Scientist: The target is a bacterial STAS/SEC14 domain-containing protein, with this sequence: MGITYTFEQGFLWYRMSGHQNVEETRAGFEAAFQDPAFRPGLPVLIDARDTPGRRSASDLASLAAFFGAHRHVLGRRFALLISEKNPSPGKYSRVLVPQSDRYKVRFFVFYEPEAAIEWLTSPEATD

The starting minibinder is: MEEVRFEDLPPELREKVKKYAQKELPAVVRKHKIEKVIFDPELNAINIVIDKVGENQVPLSEVLQ

Co-folded model of the target and the binder:
């Protein structure tokens, strides 16, 4: 399974590597919900820097739908972390960020973990 | 899609983009500059490019409110 997770100071960090189909992706994200350290309301960092970077618009929409459907278990902030070497970084934002209004959550795309973490844990941000 | 450097935006739009980014990503914009905006007329939206941090598309209706 190419999805692992850690519980950080105030957020949940998923790390994705390799290719996963839809079922593997869902199962990998859901594994954290069964962990004794899991607490409701954690904002999420989805670290996809080590994936092939060729996700379809349909796959990205499915990701947004999954996290939107779990907004009452997880927090309302979802940072997608991708490699800046990705050939079409705007495509991720073009698909993911408009889903924010649909699911009443916020998706933003980042290249660097420090910026994403600052956004996810900022005391100045409102959820 | 048309790219416009942040400093070349019309002043009214530049201020609205800055306020949107300050509201949504305050910690990020304190440390990083908005580099440019990319217009997406098909979706009536803009991509806000923040130097070395990321690129995020937002509907113009959210920016202009």
């Amino acid at each position: 399974m190419g999805i692992t997770y850690t519980f950080e100071q105030g957020f949940l960090w998923y790390r994705m590597s390799g290719h996963q189909n839809v079922e593997e992706t869902r199962a990998g994200f859901e594994a954290a919900f069964q962990d004794p350290a899991f607490r409701p309301g954690l904002p999420v960092l989805i670290d996809a820097r080590d994936t092939p970077g060729r996700r379809s618009a349909s796959d990205l929409a499915s990701l947004a739908a999954f996290f939107g459907a779990h907004r009452h278990v997880l927090g309302r902030r979802f940072a997608l972390l991708i490699s800046e070497k990705n050939p079409s970084p705007g495509k991720y934002s073009r698909v993911l960020v408009p889903q924010s209004d649909r699911y009443k959550v916020r998706f933003f795309v980042f290249y660097e973990p420090e910026a994403a973490i600052e956004w996810l844990t900022s005391p100045e941000a409102t959820d | 899609m048309e790219e416009v450097r942040f400093e070349d935006l019309p002043p009214e739009l530049r201020e609205k983009v800055k306020k949107y980014a300050q509201k949504e990503l305050p910690a990020v914009v304190r440390k990083h500059k908005i580099e440019k905006v990319i217009f997406d007329p098909e979706l009536n939206a803009i991509n806000i490019v923040i130097d070395k941090v990321g690129e995020n598309q937002v509907p113009l209706s959210e920016v202009l409110q």

Colleague: All structures and binding effects here are computational predictions, with no experimental measurements behind them.

Scientist: Hypothetically, would L25R make this binder worse at binding the target or better?

Colleague: Worse, by prediction. The binder's L25 sits in a loop against the target's F108 and W119. With arginine there, no reliable complex emerges, perhaps because a charge suits this aromatic patch poorly.

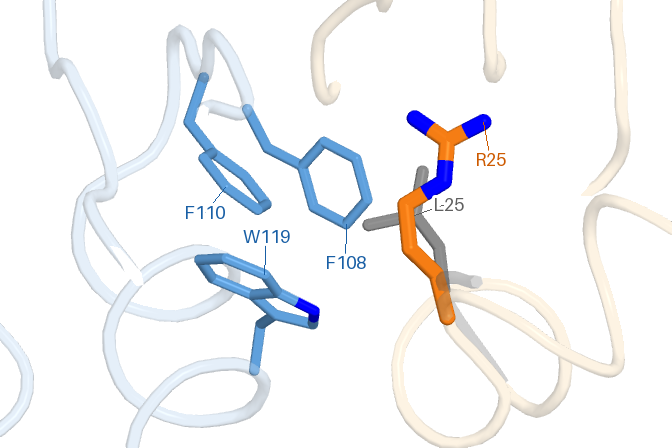
L25R near the target's F108, F110 and W119, with the old side chain gray, the new one orange and target residues blue. Here and below, any dashes link polar atoms that lie close in one sampled model; the text counts only contacts that most of the models share.

Scientist: Does binding get worse or better with L25T and E55W together?

Colleague: Worse, most likely. Threonine replaces the leucine touching that patch, while bulky tryptophan replaces a glutamate in the binder's fourth strand, against the target's G90. The pose becomes uncertain, and either edit could be responsible.

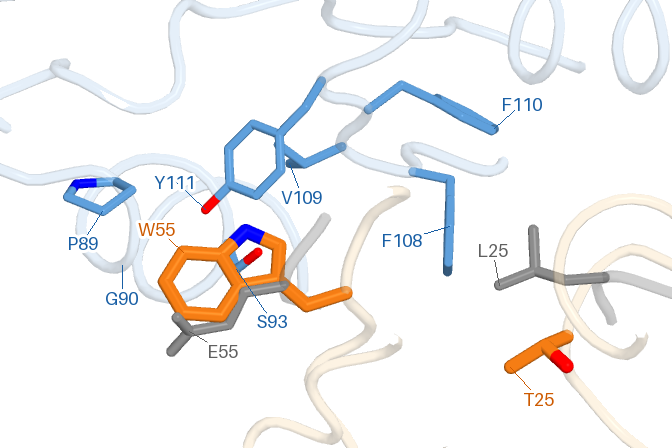
L25T and E55W with target residues including G90, F108 and V109.

Scientist: Is the interaction likely to be reinforced by L25Q with V53K?

Colleague: No, likely undermined. The binder's V53 touches the target's F110 and A115 and shares a backbone hydrogen bond with its Y111. Both edits put polar groups at greasy contacts, which may be why the binder cannot be placed reliably.

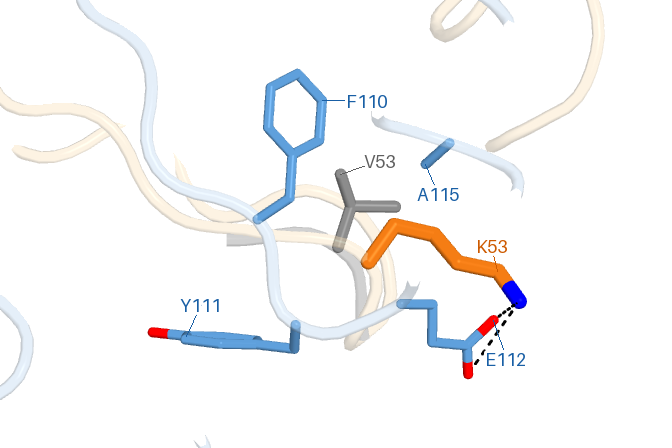
V53K beside the target's F110, Y111, E112 and A115.

Scientist: True or false: E55D with Q57Y would cost the binder some binding.

Colleague: False; predicted binding is retained. D55 trades the G90 contact for hydrogen bonds to the target's Y111 and V109 backbone. Y57 still touches the target's S93 and R94 and reaches G90, but loses a backbone hydrogen bond to S93. With no net gain, the starting design remains the current lead.

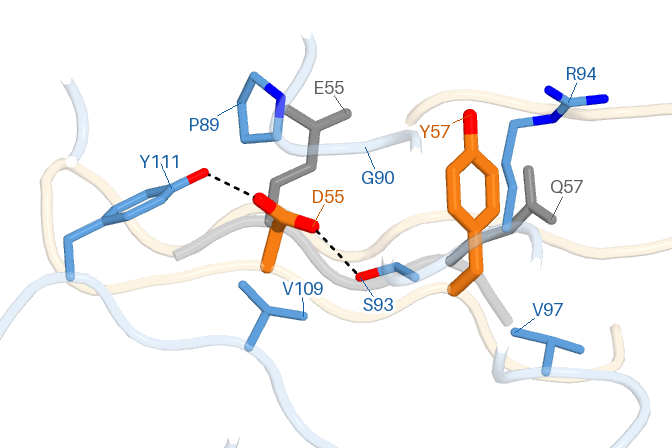
E55D and Q57Y with target residues including G90, S93, R94, V109 and Y111.

Scientist: Would G54E make the binder worse or better?

Colleague: Far worse, in the prediction. This fourth-strand glycine only grazes the target's V109 and Y111, yet replacing it leaves no convincing pose. I infer that the strands approach too closely to admit the side chain, or that the backbone needs glycine's freedom.

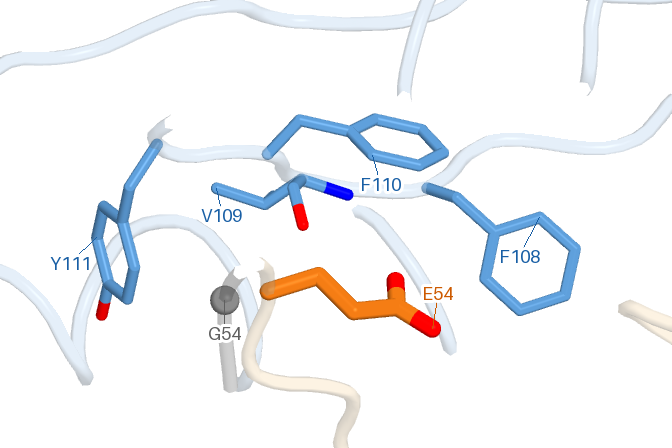
G54E beside the target's F108, V109, F110 and Y111.

Scientist: Can you tell me whether G54I with N56H makes binding worse or better?

Colleague: Much worse, most likely. The binder's N56 touches the target's F108 and hydrogen-bonds to its V109 backbone, but this candidate has no dependable pose. That fits a need for glycine at 54, though histidine may contribute too.

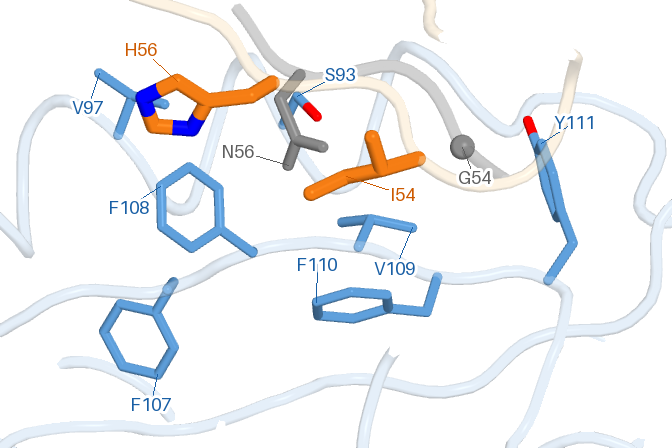
G54I and N56H with target residues including F108, V109 and Y111.

Scientist: Is E42S likely to reinforce the interaction?

Colleague: No, it is likely left as is. The binder's loop residue E42 forms a salt bridge with the target's R94. Serine makes no lasting contact, and the binder's D40 loses its own bridge to R94, so these pairings seem dispensable here. The current lead stays.

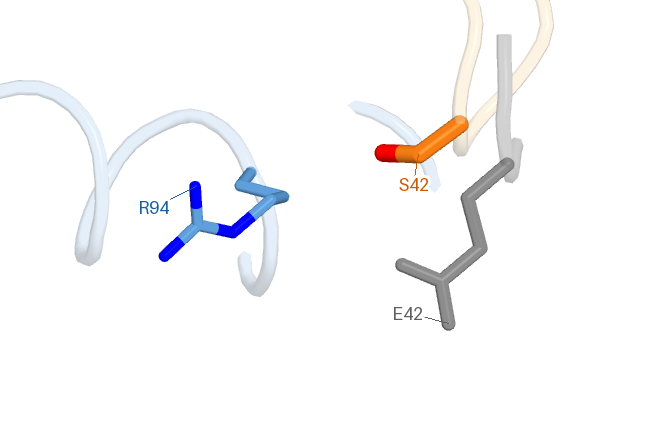
E42S near the target's R94.

Scientist: True or false: A27P with V53A would cost some binding.

Colleague: True, the prediction is that binding is lost. The binder's A27, in its second helix, touches the target's E118. Proline may distort that helix, and alanine at 53 offers the target's F110 and A115 less surface. The pose becomes doubtful, and the two effects cannot be separated.

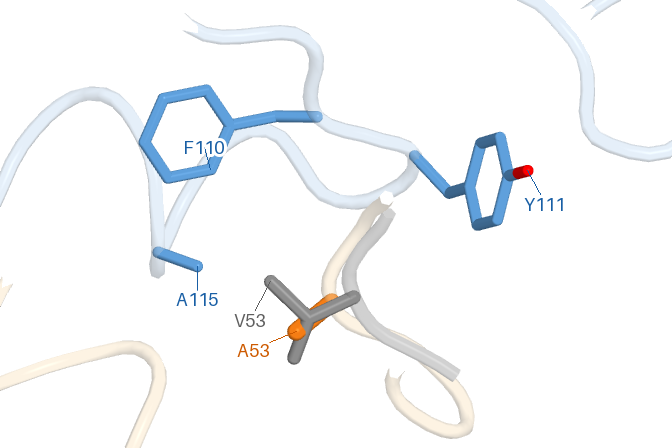
V53A beside the target's F110, Y111 and A115.

Scientist: Hypothetically, would N47L make binding worse or better?

Colleague: Neither, as modelled. In the binder's third strand, N47 merely brushes the target's G90, whereas leucine rests against both P89 and G90. The binder's E55 gains hydrogen bonds while its N56 and Q57 lose theirs, so the changes may cancel. The edit is not kept.

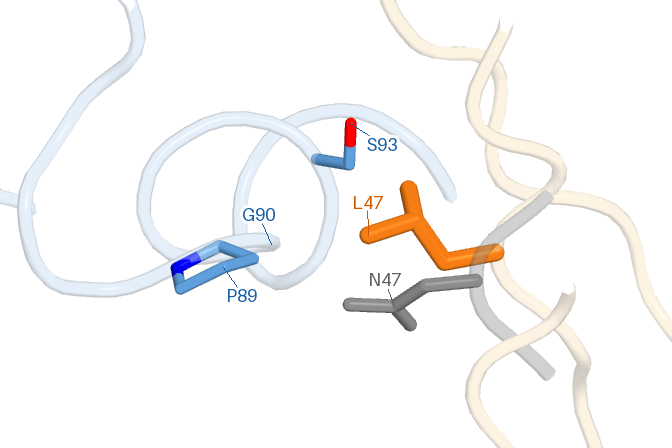
N47L beside the target's P89, G90 and S93.

Scientist: Does binding get worse or better with L25Y?

Colleague: Better, most likely. Tyrosine gives up leucine's contact with the target's W119 but keeps F108, plausibly a good ring-to-ring match. Elsewhere, the binder's E55 pairs with the target's V109 backbone and its P59 meets V97, although N56 and Q57 lose hydrogen bonds. This becomes the current lead.

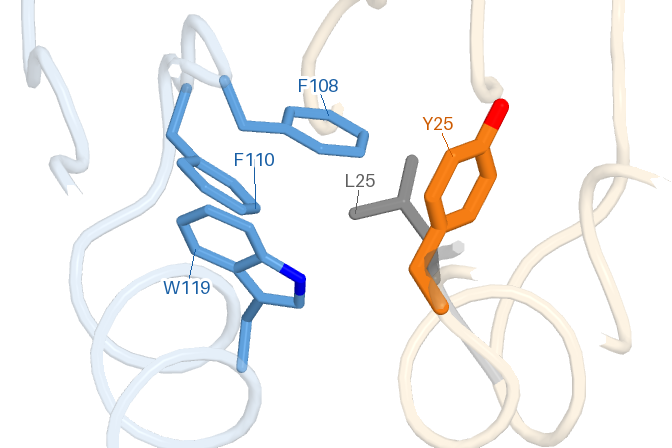
L25Y near the target's F108, F110 and W119.

Scientist: Is the interaction likely to be reinforced by N47V with P59M?

Colleague: Yes, likely reinforced. V47 settles against the target's G90, which asparagine hardly reached, and M59 keeps proline's contact with the target's V97. The binder's A45 now meets V97 too, and its D40 leans on R94. Closer nonpolar packing may explain the gain, though neither edit can claim it alone. Both join the current lead.

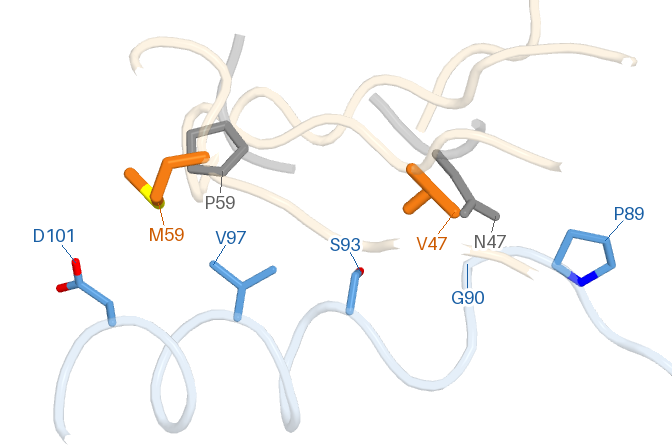
N47V and P59M with the target's P89, G90, S93, V97 and D101.

Scientist: True or false: A45V would cost some binding.

Colleague: True, a loss is predicted. Valine in the third strand touches the target's V97 just as alanine does. The binder's M1 gains contact with the target's P89, but D40 and E42 no longer nestle against R94. The extra bulk may nudge the binder away from this helix.

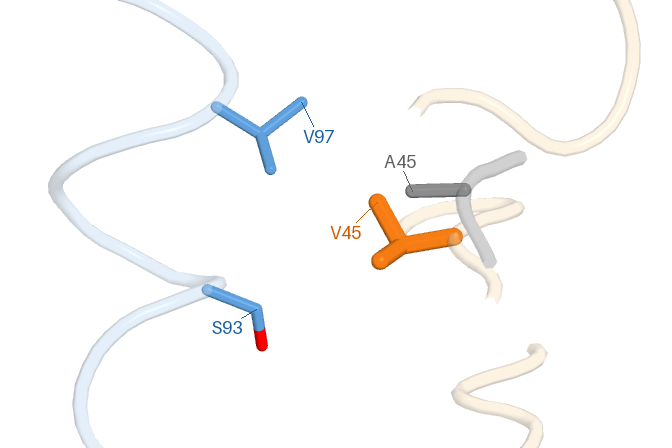
A45V beside the target's S93 and V97.

Scientist: Would E2K with Y25L make the binder worse or better?

Colleague: Worse, by prediction. Neither residue at 2 holds a target contact. Leucine at 25 regains the target's W119, but the binder's D40 loses packing against R94, and its V53 against F110. I suspect the missing tyrosine, given the earlier L25Y result.

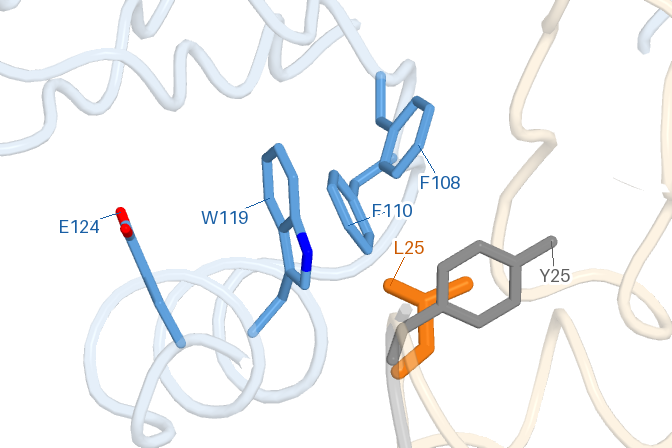
Y25L near the target's F108, F110, W119 and E124.

Scientist: Can you tell me whether Y25I makes binding worse or better?

Colleague: Far worse, most likely. Isoleucine loses the target's F108 and the pose shifts, with the binder's P26 moving onto F108 and W119. The binder's E24 also loses its salt bridge to the target's R106. Being hydrophobic is apparently not enough at 25; branching next to the backbone may fit badly.

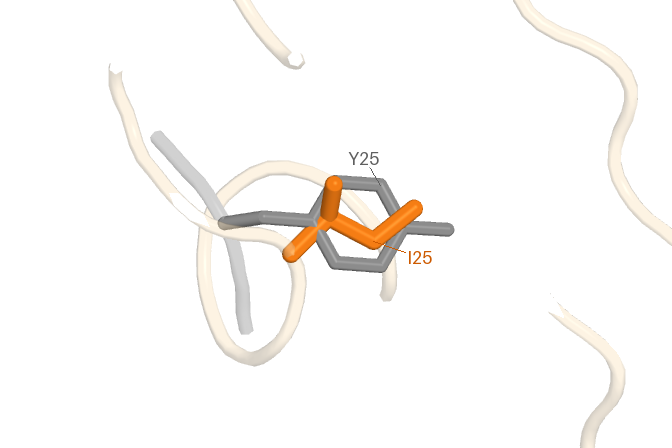
Y25I, with the old binder laid onto the new pose and no target residue close enough to draw.

Scientist: Is I50F with Q57G likely to reinforce the interaction?

Colleague: Yes, likely reinforced. In the third strand, F50 rests against the target's F108, which isoleucine only skims. G57 retains just a light touch on the target's S93. The binder's V28 now reaches F108, V47 reaches S93 and M1 reaches R94, while E42 lets go of R94. An added ring and a removed side chain may together allow a closer fit. Both enter the current lead.

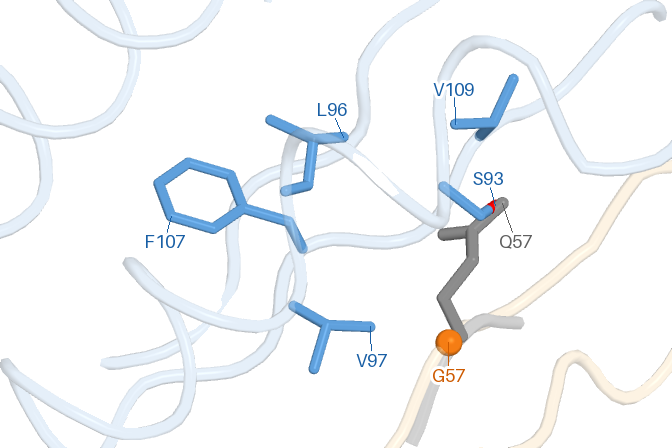
Q57G with target residues including S93, V97 and V109.

Scientist: True or false: Y20Q with E62W would cost some binding.

Colleague: True, and the predicted loss is large. The binder's Y20, in its first helix, hydrogen-bonds to the target's R106, and E62, in its third, forms a salt bridge with that same arginine. Replacing both leaves no credible pose. Losing these partners probably outweighs any relief of the repulsion between E62 and the target's D101.

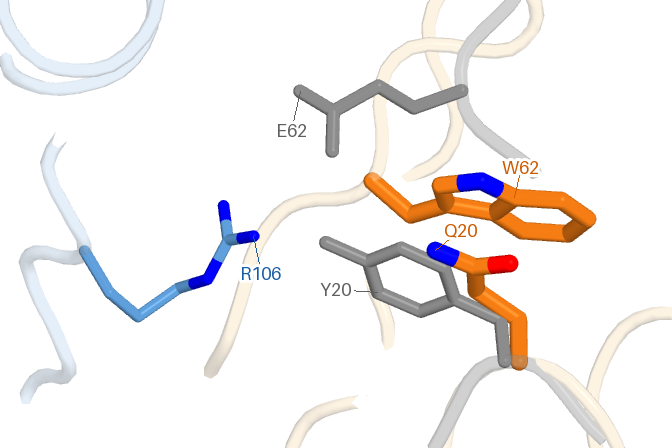
Y20Q and E62W near the target's R106, with the variant laid onto the earlier design's pose.

Scientist: Hypothetically, would A27R with D40E make binding worse or better?

Colleague: Neither, as computed. R27 lies against the target's S122, which alanine scarcely reaches, and E40 preserves the salt bridge to its R94. However, the binder's V28 slips off F108 and F110, and M1 off R94. The current lead stays.

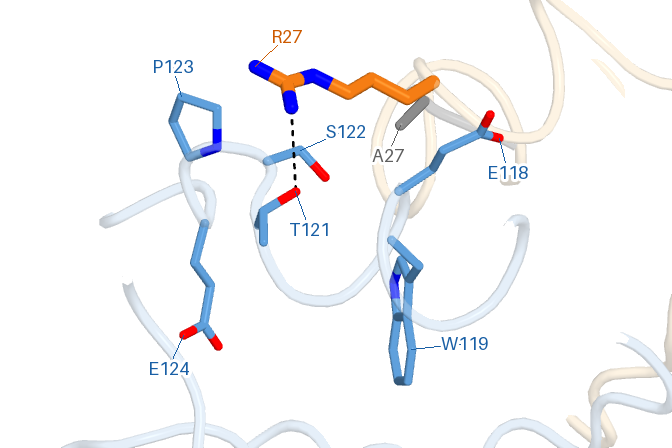
A27R with target residues including E118, W119 and S122.

Scientist: Does binding get worse or better with K18M?

Colleague: Most likely neither. Lysine and methionine alike make no sustained target contact from this spot in the first helix, and the edit is not kept.

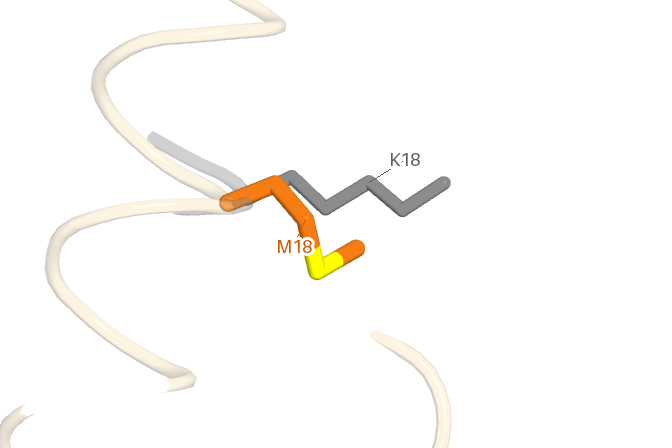
K18M, with no target residue close enough to draw.

Scientist: Which design comes out best overall?

Colleague: The one carrying L25Y, N47V, I50F, Q57G and P59M. It is predicted to bind far better than the start, with a confidently modelled interface. Its sequence is: MEEVRFEDLPPELREKVKKYAQKEYPAVVRKHKIEKVIFDPELNAIVIVFDKVGENGVMLSEVLQ

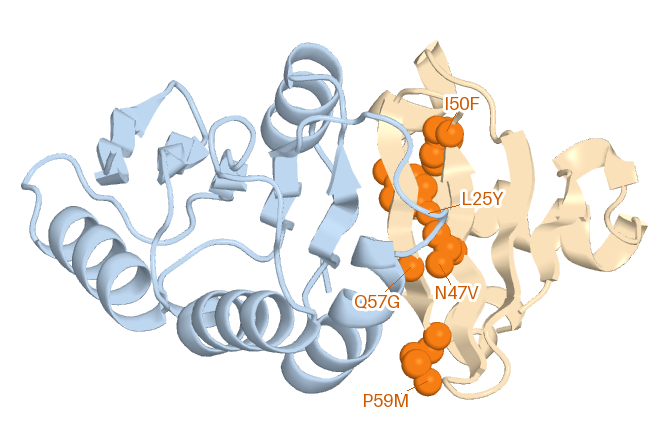
The final complex, with the target pale blue, the binder pale orange and side chains that differ from the start as orange spheres.

Scientist: What does this target want from a binder?

Colleague: The predictions favor covering the target's F108 with aromatic side chains, here the binder's Y25 and F50, supported by V28, which also meets F110 and W119. They favor pairing a strand with the target's V109 and Y111, through the backbone of binder residues 53 and 55, with glycine between them.

Along the target's stretch from G90 to V97, the preferred combination is nonpolar: small A45, compact V47 and flexible M59, with glycine at 57, although some of these appear only in paired edits. The target's R106 appears to want acidic or hydrogen-bonding partners, supplied by the binder's Y20, E24 and E62. The binder's D40 and K31 add salt bridges to R94 and E118, though those to R94 seem less important.

The predictions argue against arginine or isoleucine at 25, replacing glycine at 54, extra bulk at 45, and removing Y20 and E62 together.